# Substitutions in a nanobody against a Thalassospira ASCH domain-containing protein

The target was an ASCH domain-containing protein from Thalassospira.

Target sequence: MTFPTKAISIRQPWCHHILFDGKDIENRDWQTTYRGPVLIHASASFDGYAADRRAFVAKHPESHLGGIVGMVEITDCVSSSTSEWFYGRFGFVLRNPIPLDFIPCKGALGFFTPVFNRSLLQVRSEAA

Starting nanobody, numbered sequentially: QVQLVESGGGLVQPGGSLRLSCAASGRRSRIPFFFAIAWFRQAPGQGLEAVATISVMYGITYYADSVKGRFTISRDNSKNTLYLQMNSLRAEDTAVYYCAASRSSYDDFAYWGQGTLVTVSS

Predicted complex (target, then binder):
């Protein structure tokens, strides 16, 4: 399996929804011409109140913040969509989410090349 | 397009009870896909006050201090409806009550109903 070098940082719980709940849109206020695979970096920041973060961590002990959590393919960038997950100015259309073993690393704005030991990249086999 | 429609407002005596409803409809309007959904109120000559909020993912509720113990926010996802049960009503609860929803962040309420008037007469 070939892993991309490009990543995008996304706040939880949205990484979890992309990887496990069929979330097929990443909402952004900027557009891209990039099409292809991208690593999903879970931001150190959580999108919610402190109590929501605690509930998320308790319910999903396998989920992480502050590192690589998976990968997904960007297939389109749209300014309108019928998806229940679309609410931004632009939406990156996603398919083929793949959970990966967690690798802690720093995030960055936009698309970026994260710094970590790439030999650690592995498809998560927890649910075999 | 998300539409929120409030109902259940009216005239009630102090100490009385009232139940407000907020029906969500339209494209991308299903409550489980909102980040948060809430009741706000605006009394005559006053600013908007957040009254009660549900963080949708885990059902965690938040209340203004002025209504704690008297008001209860709830939802019924099968009816796509948000509720506000208002007990022990006071004259200062008189306001237009608005249903509002956020899809982008826990504090970005982009969708609003037209409001329903609650009058608590002494």
């Amino acid at each position: 399996m070939t892993f991309p070098t490009k990543a995008i940082s996304i706040r939880q719980p949205w990484c979890h929804h992309i990887l496990f709940d069929g979330k097929d849109i990443e909402n952004r206020d900027w557009q891209t011409t990039y099409r292809g695979p991208v690593l999903i970096h879970a931001s150190a920041s959580f999108d919610g109140y402190a109590a929501d973060r605690r509930a998320f961590v308790a319910k999903h002990p396998e989920s992480h913040l502050g590192g690589i959590v998976g990968m997904v393919e960007i297939t389109d960038c749209v300014s309108s969509s019928t998806s229940e997950w679309f609410y931004g100015r632009f939406g990156f259309v996603l398919r083929n989410p793949i959970p990966l073993d967690f690798i802690p690393c720093k995030g960055a704005l936009g698309f970026f090349t994260p710094v970590f030991n790439r030999s650690l990249l592995q498809v998560r086999s927890e649910a075999a | 397009q998300v539409q929120l429609v409030e109902s259940g407002g009216g005239l009630v005596q102090p100490g009385g009870s009232l139940r407000l409803s907020c029906a969500a409809s339209g494209r991308r309007s299903r409550i489980p896909f909102f980040f948060a959904i809430a009741w706000f109120r605006q009394a005559p000559g006053q600013g908007l006050e957040a009254v009660a909020t549900i963080s949708v993912m885990y059902g965690i509720t938040y209340y203004a201090d002025s209504v704690k113990g008297r008001f209860t926010i709830s939802r019924d996802n099968s009816k796509n409806t948000l509720y506000l049960q208002m007990n022990s009503l006071r004259a200062e609860d008189t306001a237009v009550y608005y249903c509002a929803a956020s899809r982008s962040s826990y504090d970005d309420f982009a969708y609003w109903g037209q409001g329903t008037l609650v009058t608590v007469s002494s």

All structures and outcomes were computed, not measured by experiment.

## 1. S55T+M57F

The first trial concerned S55T+M57F, which was predicted to help binding. Thr55 in CDR2 kept the serine's hydrogen bond to target Asp52 and added packing against that residue and Tyr49. Met57 had rested on target Pro13, His17 and Phe56; Phe57 also reached His16 and Asp52, hydrogen-bonding to the latter through its backbone. The nanobody shifted, gaining contacts with target Tyr49 and Trp85 while its Arg28 lost hydrogen bonds. Fuller packing may explain the gain, although neither substitution was isolated. Both entered the parent sequence.

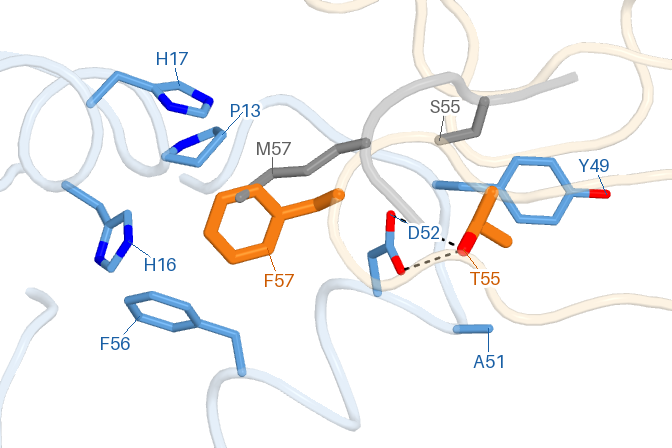
S55T+M57F, with old side chains in gray, new ones in orange, and target residues including Pro13, His16, His17, Tyr49, Asp52 and Phe56 in blue. Each close-up shows one of several predicted models, with close polar atoms joined by dashes; the text goes by what most predictions agree on, which may be fewer bonds.

## 2. F33H

The model output for F33H was greatly impaired binding. Phe33 in CDR1 had lain against target Tyr87, whereas the variant could not be placed reliably. The smaller, more polar ring may have supported that aromatic contact poorly in this background. The parent sequence was kept.

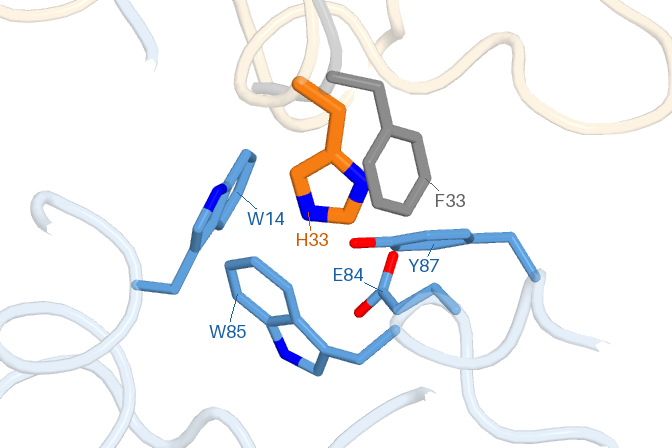
F33H overlaid on the earlier design's pose, with target Trp14, Glu84, Trp85 and Tyr87.

## 3. F33H+Y58T

The F33H+Y58T variant was predicted to bind better. Tyr58 had contacted target Asp52, Ala55, Phe56 and Lys59; the smaller Thr58 touched only Asp52 and Ala55, and hydrogen-bonded to Asp52 through its side chain instead of its backbone. In a shifted pose, His33 met target Glu84 and Trp85, and binder Arg28 regained a hydrogen bond to the target Ser81 backbone. Since F33H alone had fared badly, Thr58 apparently allowed an arrangement that accommodated histidine. Both were carried forward.

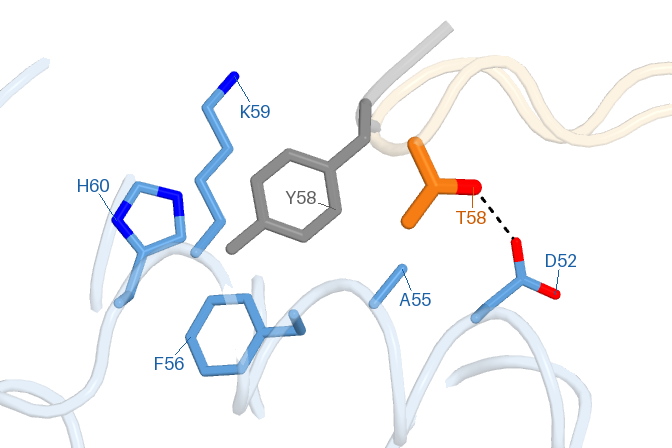
Y58T with target Asp52, Ala55, Phe56, Lys59 and His60.

## 4. S104K

With S104K, binding was expected to be much poorer. Ser104 in CDR3 had hydrogen-bonded to target Asp47, and the variant had no dependable binding mode. Despite its complementary charge, lysine was perhaps too long for this close polar contact. Ser104 stayed.

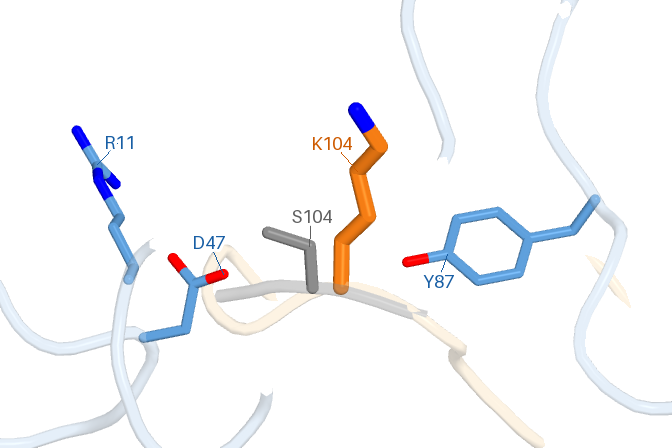
S104K with target Arg11, Asp47 and Tyr87.

## 5. S105Y+Y106L

Next came S105Y+Y106L, which was predicted to hurt binding severely. Ser105 had hydrogen-bonded to target Asp47 and the Gly48 backbone. Binder Tyr106 had rested against target Arg11 and Asp47 and bonded to the Phe46 backbone. No credible complex emerged, possibly because of added bulk at 105, the lost phenol group at 106, or both. Neither was kept.

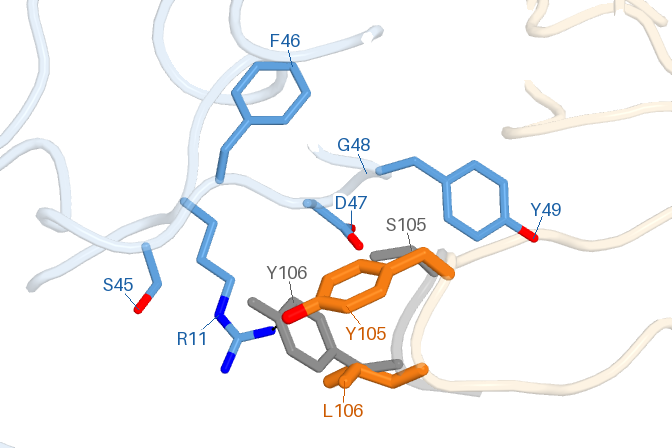
S105Y+Y106L with target Arg11 and Ser45 through Tyr49.

## 6. R28G+S105G

Modelling of R28G+S105G indicated strongly impaired binding. The Arg28 side chain had hydrogen-bonded to the backbone of target Ser81 and Phe86, while binder Ser105 had engaged target Asp47 and Gly48. Glycine removed both side chains and may also have loosened both loops. The variant's position was uncertain, and the pair was discarded.

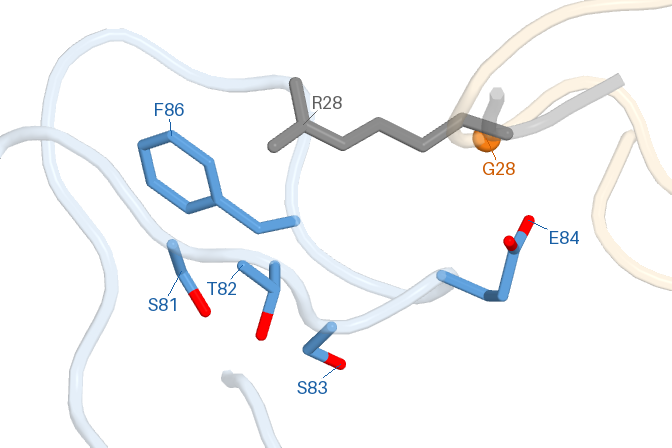
R28G with target Ser81, Thr82, Ser83, Glu84 and Phe86.

## 7. R28N

The R28N variant bound better in the prediction. Asn28 retained the hydrogen bond to the target Phe86 backbone but gave up arginine's other contacts with Ser81, Glu84 and Phe86. The contacts alone did not explain the gain, though a shorter side chain may cost less entropy to immobilize. R28N joined the parent sequence.

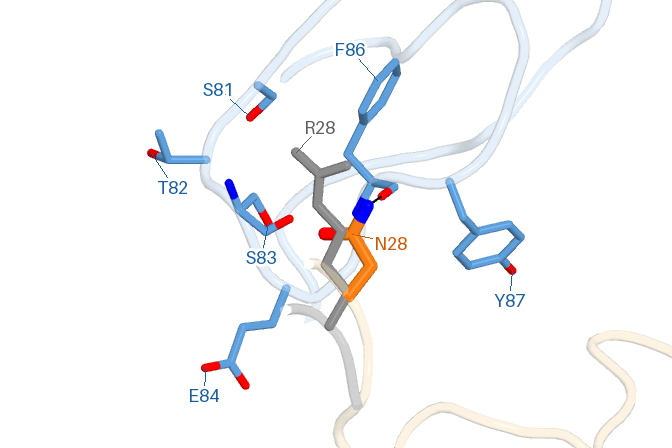
R28N with target Ser81 through Glu84, Phe86 and Tyr87.

## 8. F35L

Once F35L was made, predicted binding was far poorer. Phe35 had sat against target Gly48 and Tyr49, and the variant found no well-defined placement. Leucine is also hydrophobic, so the flat ring probably mattered, as it can lie close to a glycine backbone. Phe35 was retained.

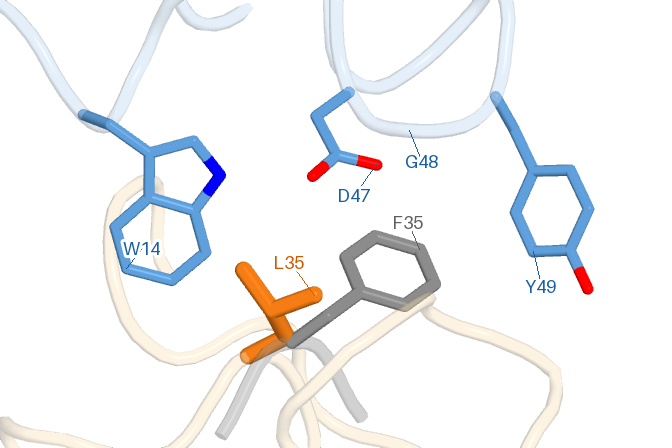
F35L with target Trp14, Asp47, Gly48 and Tyr49.

## 9. F34Y

This trial concerned F34Y, which greatly hurt computed binding. Phe34 had only grazed target Trp14, yet adding a hydroxyl left no reliable pose. So marginal a contact did not account for the loss, and an effect on the shape of CDR1 was one possibility. The substitution was dropped.

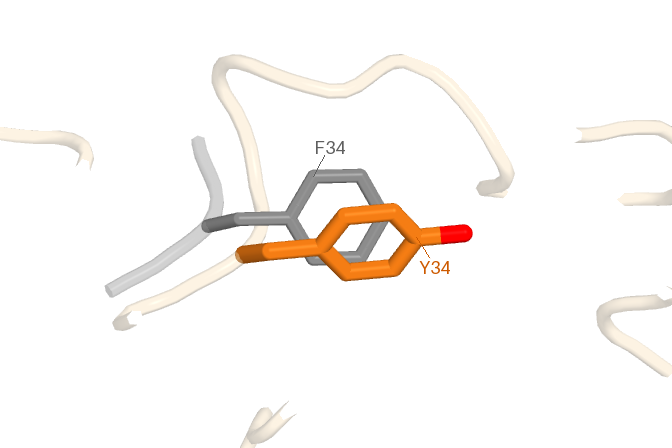
F34Y, with no target residue near enough to be drawn.

## 10. I37L+T58F

The model output for I37L+T58F was severely impaired binding. Ile37 had made no consistent target contact, whereas Thr58 had hydrogen-bonded to target Asp52 and touched Ala55. The variant could not be positioned with confidence. Loss of the threonine hydroxyl was a plausible cause, but an internal effect of Leu37 could not be excluded. Neither was adopted.

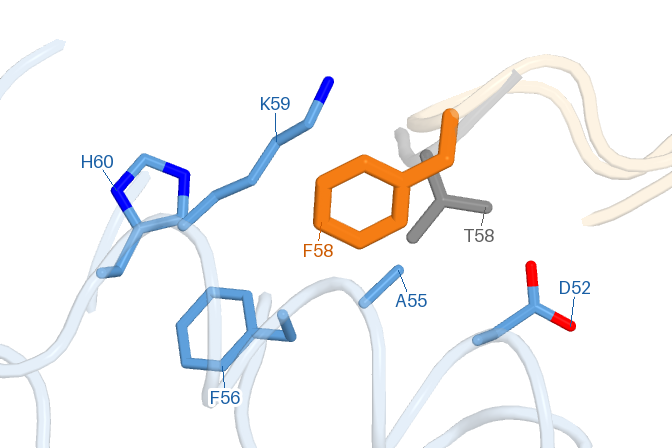
T58F with target Asp52, Ala55, Phe56, Lys59 and His60.

## 11. H33F+F57M

The H33F+F57M variant was predicted to bind far worse. In the parent sequence, His33 hydrogen-bonded to the target Glu84 backbone, and binder Phe57 nestled among target Pro13, His16, His17, Phe56 and His60. Restoring both starting residues gave no trustworthy complex, suggesting that the interface had come to rely on the hydrogen bond, the aromatic packing, or both. The reversions were rejected.

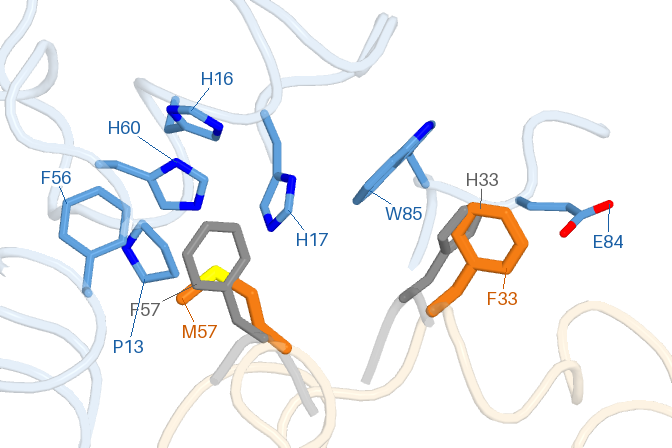
H33F+F57M with target Pro13, His16, His17, Phe56, His60, Glu84 and Trp85.

## 12. F57L

With F57L, binding was expected to be much weaker. The substitution removed the ring that had contacted target Pro13, Phe56 and the neighbouring histidines, and no settled pose remained. That ring-lined site appeared to prefer a broad aromatic face to a smaller, branched aliphatic group. Phe57 stayed.

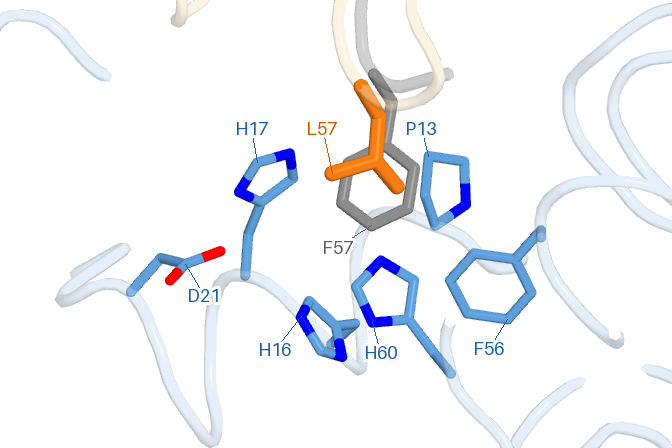
F57L with target Pro13, His16, His17, Asp21, Phe56 and His60.

## 13. F35E

Next came F35E, which was predicted to hurt binding badly. The ring that had covered target Gly48 and Tyr49 was again removed, and the binding mode was unresolved. Repulsion from target Asp47 may have contributed, but the similar result with neutral leucine pointed to loss of the ring as the shared cause. The parent sequence was unchanged.

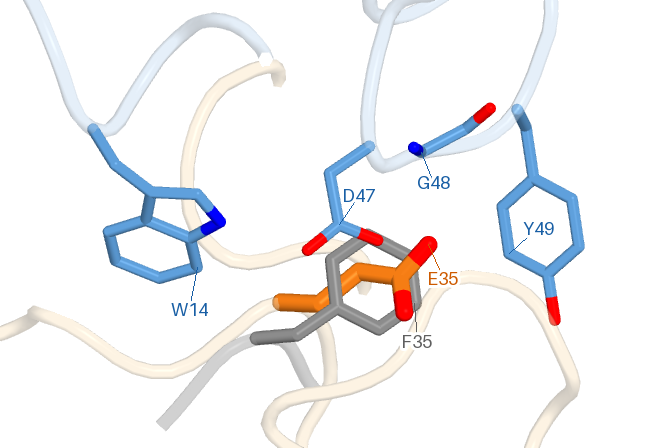
F35E with target Trp14, Asp47, Gly48 and Tyr49.

## 14. H33F

Modelling of H33F indicated impaired binding. Phe33 still lay against target Glu84 and Trp85 but lacked histidine's hydrogen bond to the Glu84 backbone, the likely source of the difference. The preference was opposite to that in trial 2, so it depended on the surrounding sequence. The loss was also milder than in trial 11, implying that F57M had done additional harm there. His33 was kept.

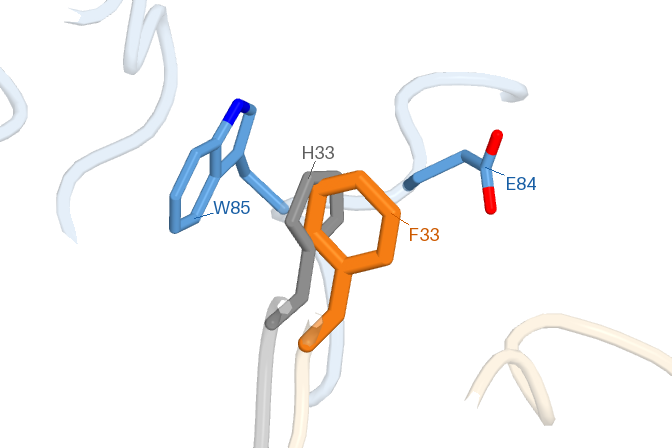
H33F with target Glu84 and Trp85.

## 15. F34W+T58R

The F34W+T58R variant bound far worse in the prediction. Tryptophan enlarged a residue that had scarcely reached target Trp14, and arginine replaced the hydroxyl bonded to target Asp52 with a long, charged side chain. No convincing pose resulted, and either substitution could have been responsible. Both were discarded.

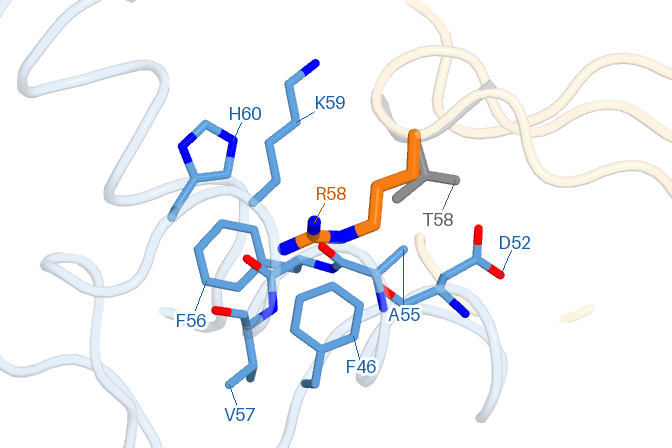
T58R overlaid on the earlier design's pose, with target residues including Asp52, Ala55, Phe56 and Lys59.

## 16. R30Y+T58R

Once R30Y+T58R was made, predicted binding was much poorer. Arg30 had rested against target Glu84, so tyrosine removed a positive charge beside an acidic residue, while binder position 58 again lost its hydroxyl. The variant had no reliable placement. The recurrence of T58R cast suspicion on it, although it was never tested alone. Neither substitution was retained.

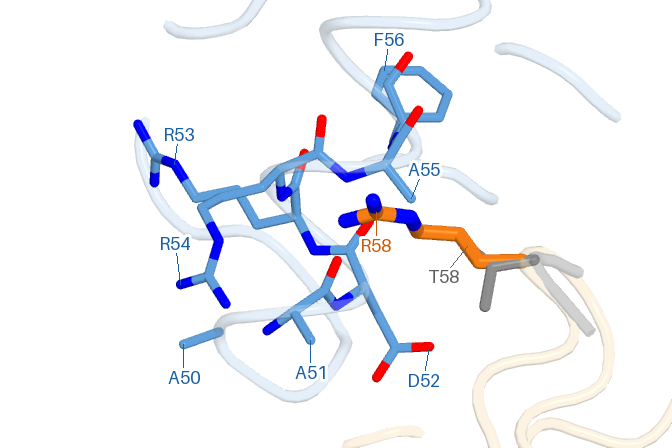
T58R overlaid on the earlier design's pose, with target Ala50 through Phe56.

## 17. S29A

This trial concerned S29A, which was predicted to help binding. Neither serine nor alanine at this CDR1 position touched the target consistently, so the contacts offered no explanation. An indirect effect on loop conformation was possible. S29A was carried forward.

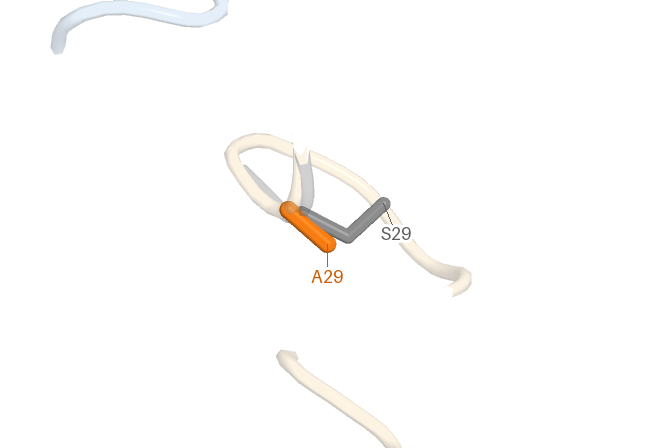
S29A, with no target residue near enough to be drawn.

## Best design and target preferences

The best design carried R28N+S29A+F33H+S55T+M57F+Y58T. Its interface was modelled with confidence, and it was predicted to bind far better than the starting nanobody.

Final sequence: QVQLVESGGGLVQPGGSLRLSCAASGRNARIPHFFAIAWFRQAPGQGLEAVATITVFTGITYYADSVKGRFTISRDNSKNTLYLQMNSLRAEDTAVYYCAASRSSYDDFAYWGQGTLVTVSS

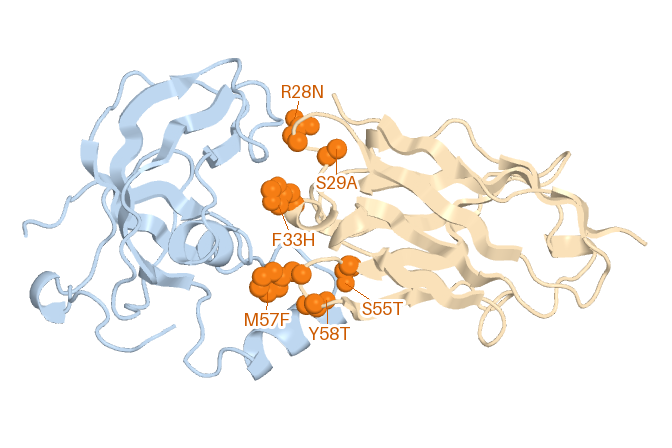
The final complex, with the target in pale blue, the nanobody in pale orange and side chains that differ from the start as orange spheres.

The predictions favored aromatic packing combined with short hydrogen-bonding side chains. In CDR2, this meant phenylalanine at 57 against target Pro13, His16, His17 and Phe56, with the hydroxyls of binder Thr55, Thr58 and Tyr62 directed at target Asp52. In CDR1, it meant phenylalanine at 35 over target Gly48 and Tyr49, asparagine at 28 bonding to the target Phe86 backbone, and arginine at 30 forming a salt bridge with target Glu84. Histidine at 33, bonding to the backbone of that glutamate, was preferred once binder Thr58 was present. In CDR3, Ser104, Ser105 and Tyr106 supplied hydrogen bonds to the target loop from Phe46 to Gly48. With little or no target contact, alanine at 29 and phenylalanine at 34 were also preferred.

The predictions disfavored removing the rings at 35 and 57 or enlarging residue 34. Every variant that traded a small hydroxyl side chain at 58, 104 or 105 for a long or bulky one also fared badly, even when it offered a positive charge to a target aspartate, although only S104K was tested alone.